# Shaping a minibinder against 7,8-dihydroneopterin aldolase

The target, 7,8-dihydroneopterin aldolase: MFVQTVALKEVKFHAYHGFYPEEQLIGNHFLVDVEVTFTPKGNTEELEFTVNYEVINTVVTAEMKNTQKLLETVVKNILDQLISIYPFVTTAVVGIKKLHPPMPGEIGHSFVQLSYTSQK

The 70-residue starting binder: QEFTEEELELMIALIMAEIIEAVAAIRERRAEEGEEDEDEYYDEEDWEFLRSLRRAMAYFRGRLAAKRAQ

Predicted starting complex, target first:
């Protein structure tokens, strides 16, 4: 039994997600990680039986341009789309780091992550 | 030194006005320099300046929330 992993890691964006108006005006730097796992099926070399990381990048890029108040919403929207495109996925994880958040202290990033596990 | 709720609201509005003006000035300067790459919209000095204003904003928003909870 094999488990296949397909991922994009540390995809960087300047984006405008944020709860407060000044956050959505200034923007922040974000790093996005996406990882999916599935059981490979068939002997075909066709993309229909695997996850294309270029599709992952397209979904992530579109959602990072769709400004939201909460990163929880962004990770959920990315996960929902990927699960819809690739319903055979066993697990999927989306994480977003907001770099250098404007809080007291020397905080490198804040982090939000959502994980999906198929019940199939 | 106790700020009233109205004084805290004024400080927040003034900092927001400063942020709006600063972002507009930075974007105009970078457009004049031919910088159109949105991945690196601000240089490091601009980022540090904007972060200082956001820290001040967070401080006064926190003070206002505490005042309203009394």
């Amino acid at each position: 039994m094999f488990v296949q992993t397909v991922a994009l890691k540390e995809v960087k964006f300047h984006a405008y997600h944020g709860f407060y108006p000044e956050e959505q005006l200034i923007g922040n730097h974000f790093l996005v990680d996406v990882e999916v796992t599935f059981t490979p099926k068939g002997n075909t070399e066709e993309l229909e039986f695997t996850v294309n990381y270029e599709v992952i990048n397209t979904v992530v890029t579109a959602e990072m341009k769709n400004t939201q108040k909460l990163l929880e919403t962004v990770v959920k929207n990315i996960l929902d789309q990927l699960i819809s495109i690739y319903p055979f996925v066993t697990t999927a994880v989306v994480g977003i780091k907001k770099l250098h958040p404007p809080m007291p202290g020397e905080i490198g990033h804040s982090f939000v992550q959502l994980s999906y596990t198929s019940q199939k | 030194q106790e700020f009233t709720e109205e004084e805290l609201e004024l400080m927040i509005a003034l900092i927001m006005a400063e942020i709006i003006e600063a972002v507009a000035a930075i974007r105009e300067r970078r457009a004049e320099e031919g910088e159109e790459d949105e991945d690196e919209y601000y240089d490091e000095e601009d980022w540090e300046f904007l972060r200082s204003l956001r820290r001040a904003m967070a401080y006064f928003r926190g003070r206002l929330a505490a005042k309203r909870a009394q």

The site centres on a short target helix carrying acidic E22 and E23 and hydrophobic L25 and I26, flanked by target H14, Y20, N28, H29 and P102. The binder meets it with two helices and their connecting loop. Below, residues belong to the binder unless labelled as the target's.

Nothing here is measured experimentally; both structures and binding effects are computational predictions. Each design mutates the incumbent, the best binder so far, and is compared with it.

## The loop and its flanking helices

What do Y42L and W47M do? Y42 lies against target H14 and I26, hydrogen-bonding to the latter's backbone, while W47 in helix 2 covers target H14 and I26 through H29.

Result: Predicted affinity decreases. Neither replacement keeps a steady contact, suggesting that these smaller side chains cannot cover the surface the rings do.

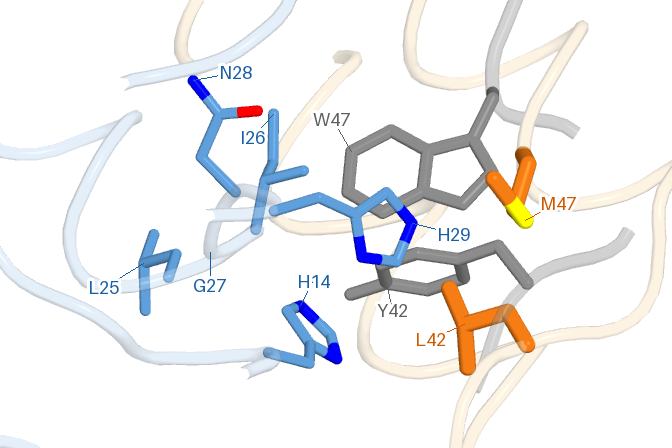
Y42L and W47M near target H14, I26 and H29, with old side chains gray, new ones orange and target residues blue. Here and below, any dashes link polar atoms that lie close in one sampled model; the discussion ignores those that don't recur across predictions.

How do E40W, R55L and R61Y fare? Loop residue E40 grazes target K12 and H29. In helix 2, R55 touches target P102, while R61 meets target Y20 and forms a salt bridge with target E22.

Result: The combination is predicted to be neutral, so the incumbent stays. W40 finds no lasting partner, L55 touches target P102 and M103, and Y61 keeps both neighbours. Its hydrogen bond to target E22 may partly replace the salt bridge.

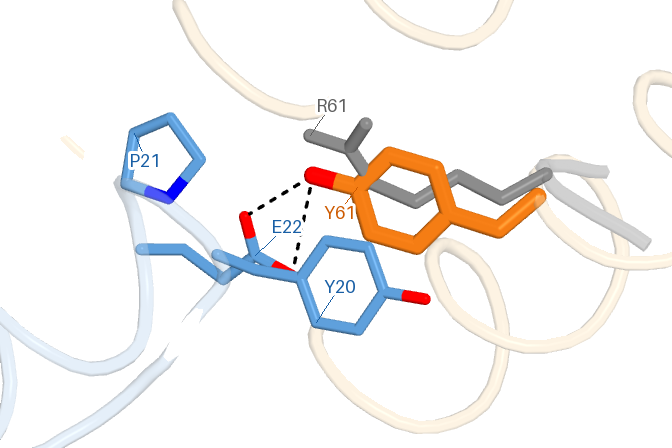
R61Y beside target Y20, P21 and E22.

What about Y41W and A58L? Y41, in the loop, rests on target H14; A58, in helix 2, scarcely reaches target P102.

Result: Computed binding goes up, making this the incumbent. L58 fits against target Y20 and P102, whereas W41 only brushes target Y16. Leucine plausibly fills a hydrophobic gap, though neither mutation is tested alone.

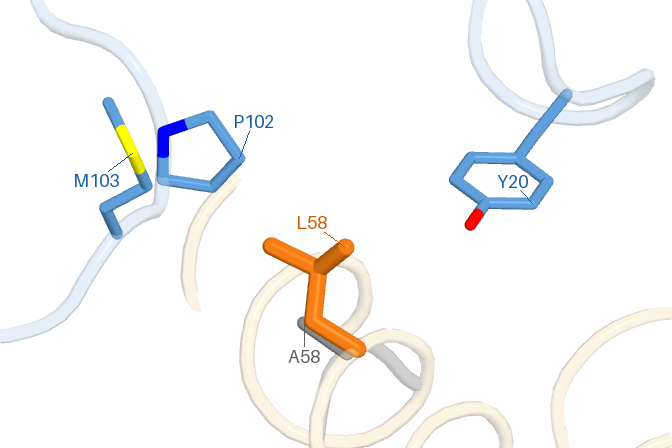
A58L with target Y20, P102 and M103.

What follows from R54F and A56K in helix 2? R54 contacts target E22, E23, I26 and P102, pairing its charge with target E23. A56 has no stable contact.

Result: The pair is predicted to impair binding severely. F54 keeps those neighbours without the salt bridge, and K56 stays unengaged. A rigid ring may fit poorly beside the two carboxylates.

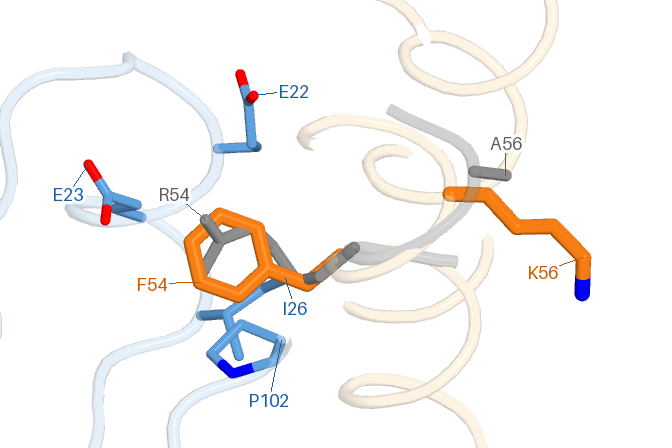
R54F and A56K, shown with target E22, E23, I26 and P102.

How does the interface take V23I and D39S? V23 in helix 1 touches target L25, and D39 in the loop touches target H14.

Result: Predicted affinity is essentially unchanged, and neither mutation is kept. I23 adds target I26, while S39 only skims target H14 and H29, so a gain and a loss may cancel.

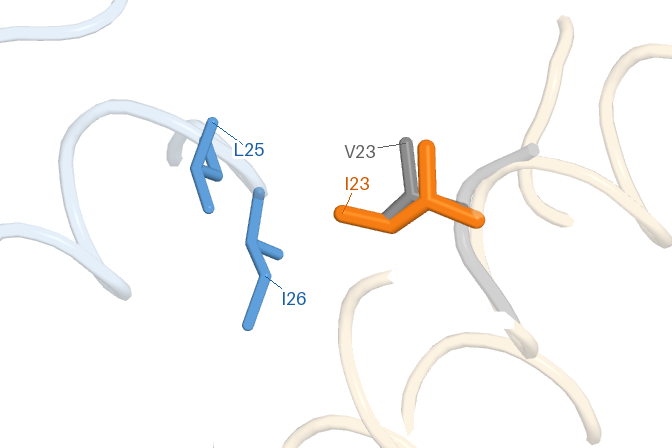
V23I next to target L25 and I26.

And D39N with W47H? D39 leans on target H14, and W47 spans target H14, G27, N28 and H29.

Result: This design is inferior by the score. N39 hardly reaches target H14, and H47 holds no steady contact. As with methionine, the smaller side chain at 47 may cover too little surface.

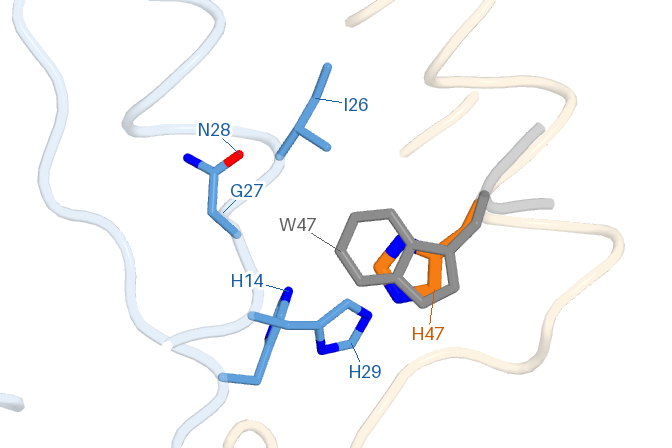
W47H near target H14, G27, N28 and H29.

## Helix 2 and the target's H100–P102 loop

What happens with the charge reversals R51E and R55E? R51 lies against target H100, and R55 against target P102.

Result: Computed binding goes down. Both glutamates disengage, and R54 loses its salt bridge. Extra negative charge may be unwelcome near the target's acidic helix.

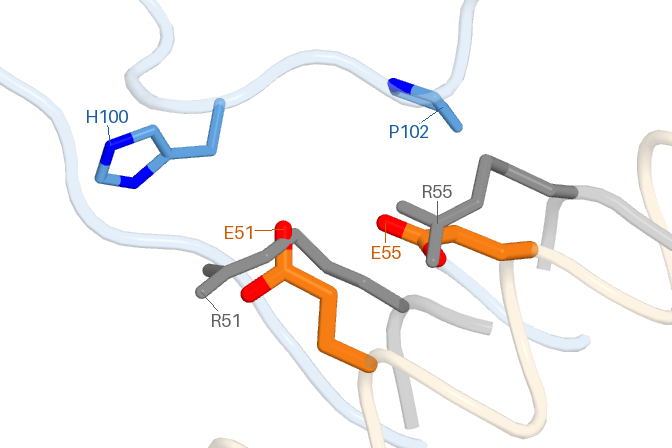
R51E and R55E with target H100 and P102.

What do V23L and R51Q bring? V23 contacts target L25, and R51 contacts target H100.

Result: They are predicted to improve binding, and both carry forward. L23 retains target L25, while Q51 merely grazes target H100 and P102. The benefit may be indirect: W41 settles onto target H14 and H29, and R54 hydrogen-bonds to the backbone of target G27.

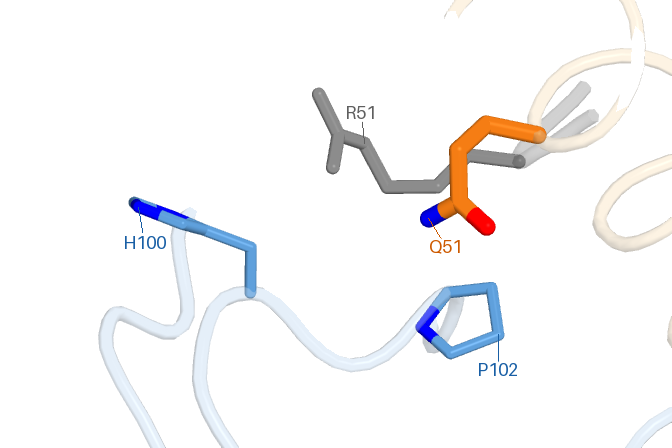
R51Q beside target H100 and P102.

## Around target E23 and I26

How do Y42L and R54F work together? Y42 touches target I26 and hydrogen-bonds to its backbone. R54 now touches target I26 and P102, with a salt bridge to target E23 and hydrogen bonds to target G27 and N28.

Result: Predicted affinity decreases sharply. The binder shifts, placing L42 on target H14 and F54 among target Y20, E22, E23, I26 and P102. This packing apparently cannot repay the lost polar bonds.

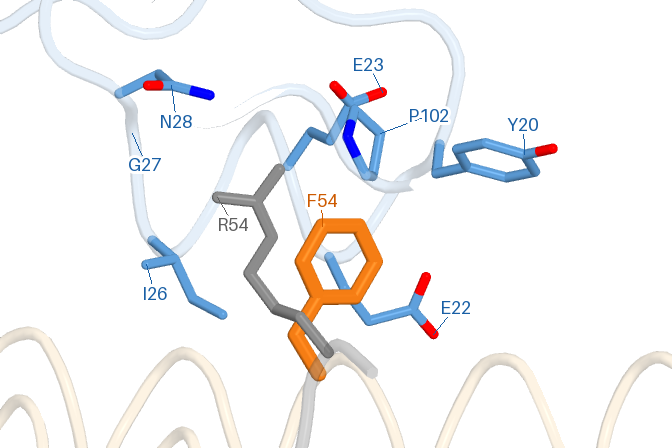
R54F among target Y20, E22, E23, I26 and P102.

What if I12M accompanies Y42L and R54F? I12 in helix 1 has no regular target partner; Y42 and R54 both contact target I26.

Result: The design is far inferior by the score. The binder moves, neither M12 nor L42 engages, and F54 meets target Y20, E22, E23 and P102. The same missing polar bonds are a plausible cause.

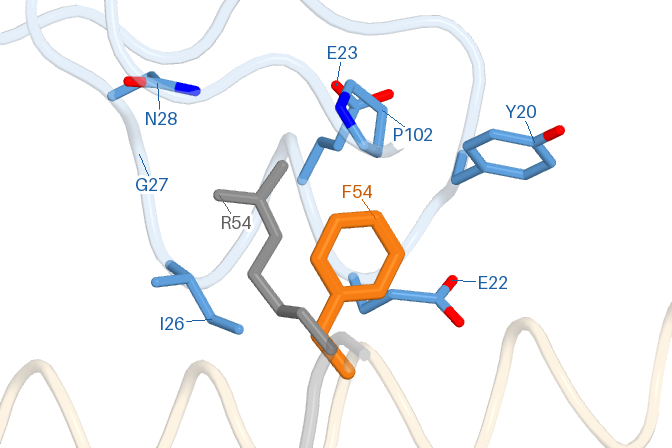
R54F with target Y20, E22, E23 and P102.

What about E38P with R54F? Loop residue E38 makes no consistent contact, while R54 bonds to target E23, G27 and N28.

Result: The pair is predicted to be deleterious. P38 stays unengaged, and F54 again trades polar bonds for packing that extends to target Y20. The loss is smaller than in the preceding two designs, suggesting that keeping Y42 matters.

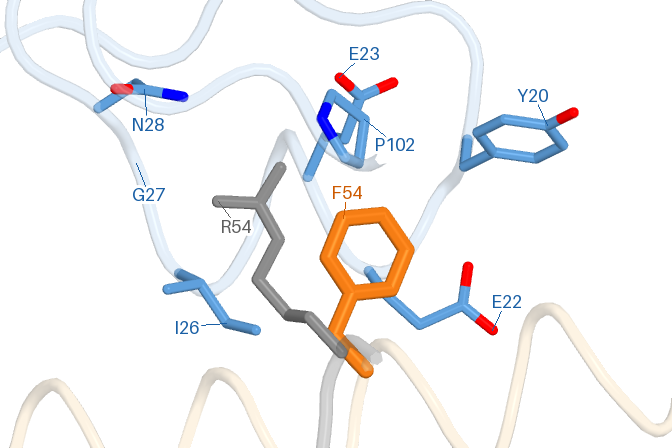
R54F near target Y20, E23, G27 and N28.

Where do Y42L, W47M and R54F lead? Y42 holds target I26, R54 pairs with target E23, and W47 now only brushes target I26, G27 and N28.

Result: Computed binding goes down steeply. In a shifted arrangement, L42 touches target H14 and makes a backbone hydrogen bond with target H29, M47 meets target N28 and H29, and F54 packs as before. These contacts may come at helix 1's expense, since it loses touches on target P21 and E22.

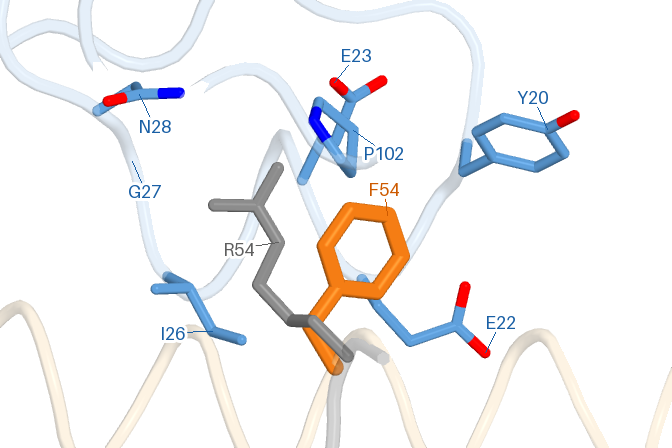
R54F alongside target E22, E23, I26 and N28.

And E40A with Y42L and R54F? E40 lacks a steady partner, while Y42 and R54 hydrogen-bond to the backbones of target I26 and G27, respectively.

Result: This is predicted to impair binding greatly. A40 grazes target H14, and L42 and F54 repeat their previous contacts. Every design combining Y42L and R54F displaces the binder, suggesting that the original pair helps position it.

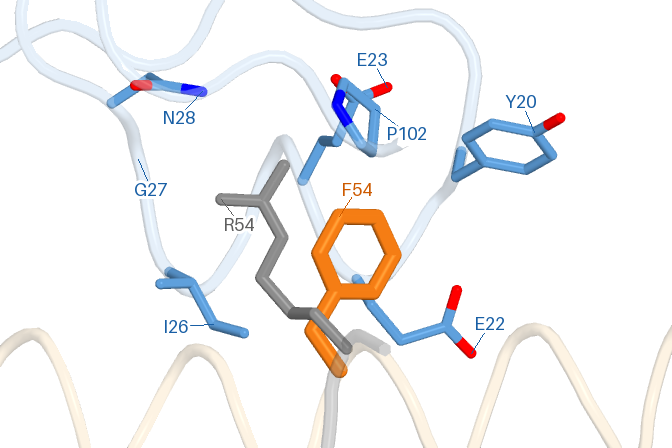
R54F shown with target E23, I26, G27 and P102.

## The target's Y20–E22 edge and its histidines

What comes of R54L, M57S and L58I in helix 2? R54 bonds to target E23, G27 and N28, M57 touches target E22, and L58 now rests on target M103.

Result: Predicted affinity increases, giving a new incumbent. L54 lies against target E22, E23 and P102, S57 hydrogen-bonds to target E22, and I58 contacts target Y20 and P102. Arginine's polar bonds are therefore dispensable in this setting. Leucine may fit where phenylalanine is too bulky, but the three mutations cannot be credited separately.

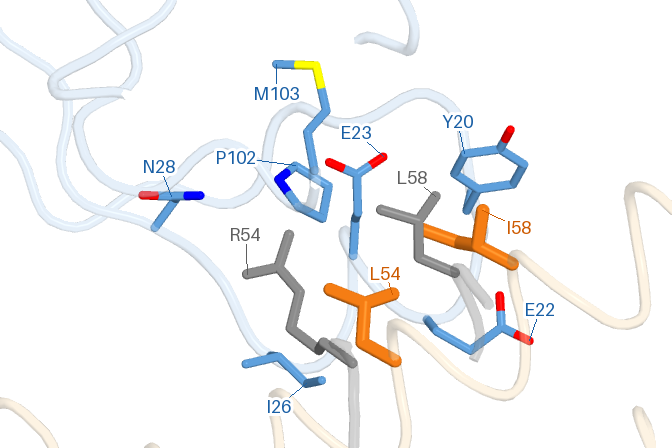
R54L and L58I with target Y20, E22, E23 and P102.

How do E40Q and R61W compare? E40 skims target H14. R61 lies along target Y20 and P21 and forms a salt bridge with target E22.

Result: By the score, the design is inferior. Q40 remains peripheral, while W61 keeps the packing but offers target E22 a hydrogen bond instead. Losing the charge may cost something here, although tyrosine was tolerated in an earlier combination.

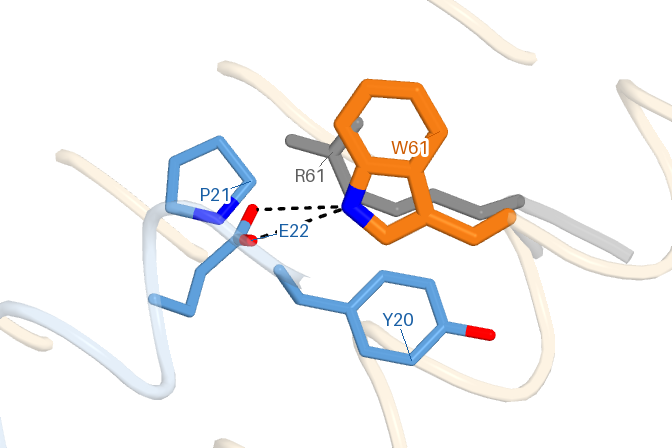
R61W beside target Y20, P21 and E22.

What do the reversions W41Y and L54R do? W41 now spans target H14, N28, H29 and H100, while L54 touches target E22, E23 and P102.

Result: They are predicted to be strongly deleterious. Y41 reaches only target H14 and H29. R54 hydrogen-bonds to target G27, N28 and H100 without recovering its salt bridge, and M16 and I20 leave target L25. The lost packing probably outweighs the added bonds.

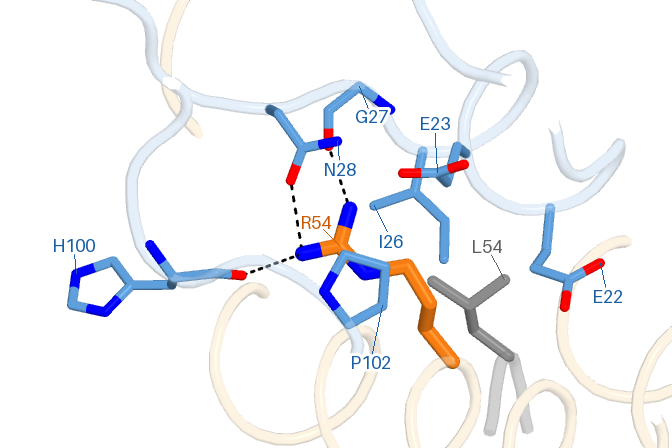
L54R among target E23, G27, N28 and H100.

What happens with W41H and R61I? W41 covers target H14, N28, H29 and H100; R61 engages target Y20, P21 and E22.

Result: Computed binding goes down by a wide margin. H41 just grazes target H14, I61 keeps only target Y20, and Y42 releases target I26. Shrinking both side chains likely loosens two separate patches at once.

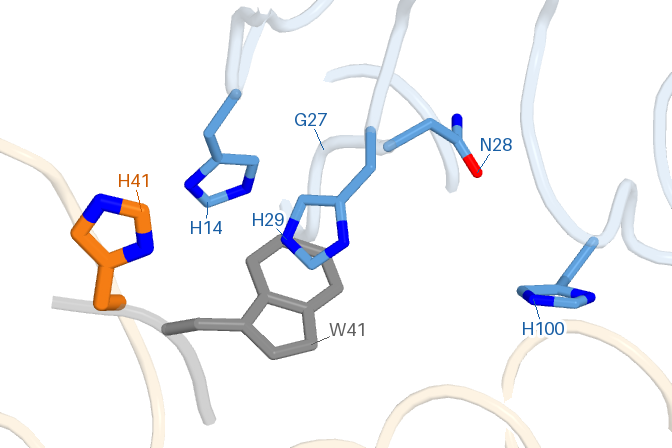
W41H near target H14, N28, H29 and H100.

## What this target wants

The best design carries V23L, Y41W, R51Q, R54L, M57S and A58I. It is far superior to the start by the score, with a confidently predicted interface.

Its sequence: QEFTEEELELMIALIMAEIIEALAAIRERRAEEGEEDEDEWYDEEDWEFLQSLLRASIYFRGRLAAKRAQ

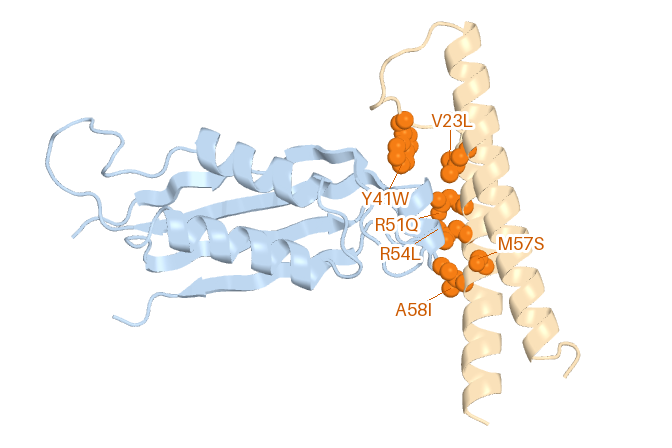
The final complex, with the target pale blue, the binder pale orange and side chains that differ from the start as orange spheres.

The predictions favor hydrophobic side chains at 16, 19, 20, 23 and 50, covering target L25 and I26. They also favor large aromatics: W41 across the target's histidines, Y42 bonded to the backbone of target I26, and W47 against target H100. Along helix 2, the preferred combination puts aliphatic L54 and I58 around target P102, while S57 and R61 offer target E22 a hydrogen bond and a positive charge.

The predictions disfavor phenylalanine at 54, especially with leucine at 42, as well as smaller residues at 41 or 47, paired glutamates at 51 and 55, and tryptophan or isoleucine at 61. Because every design changes several positions, these preferences are best supported in the combinations described.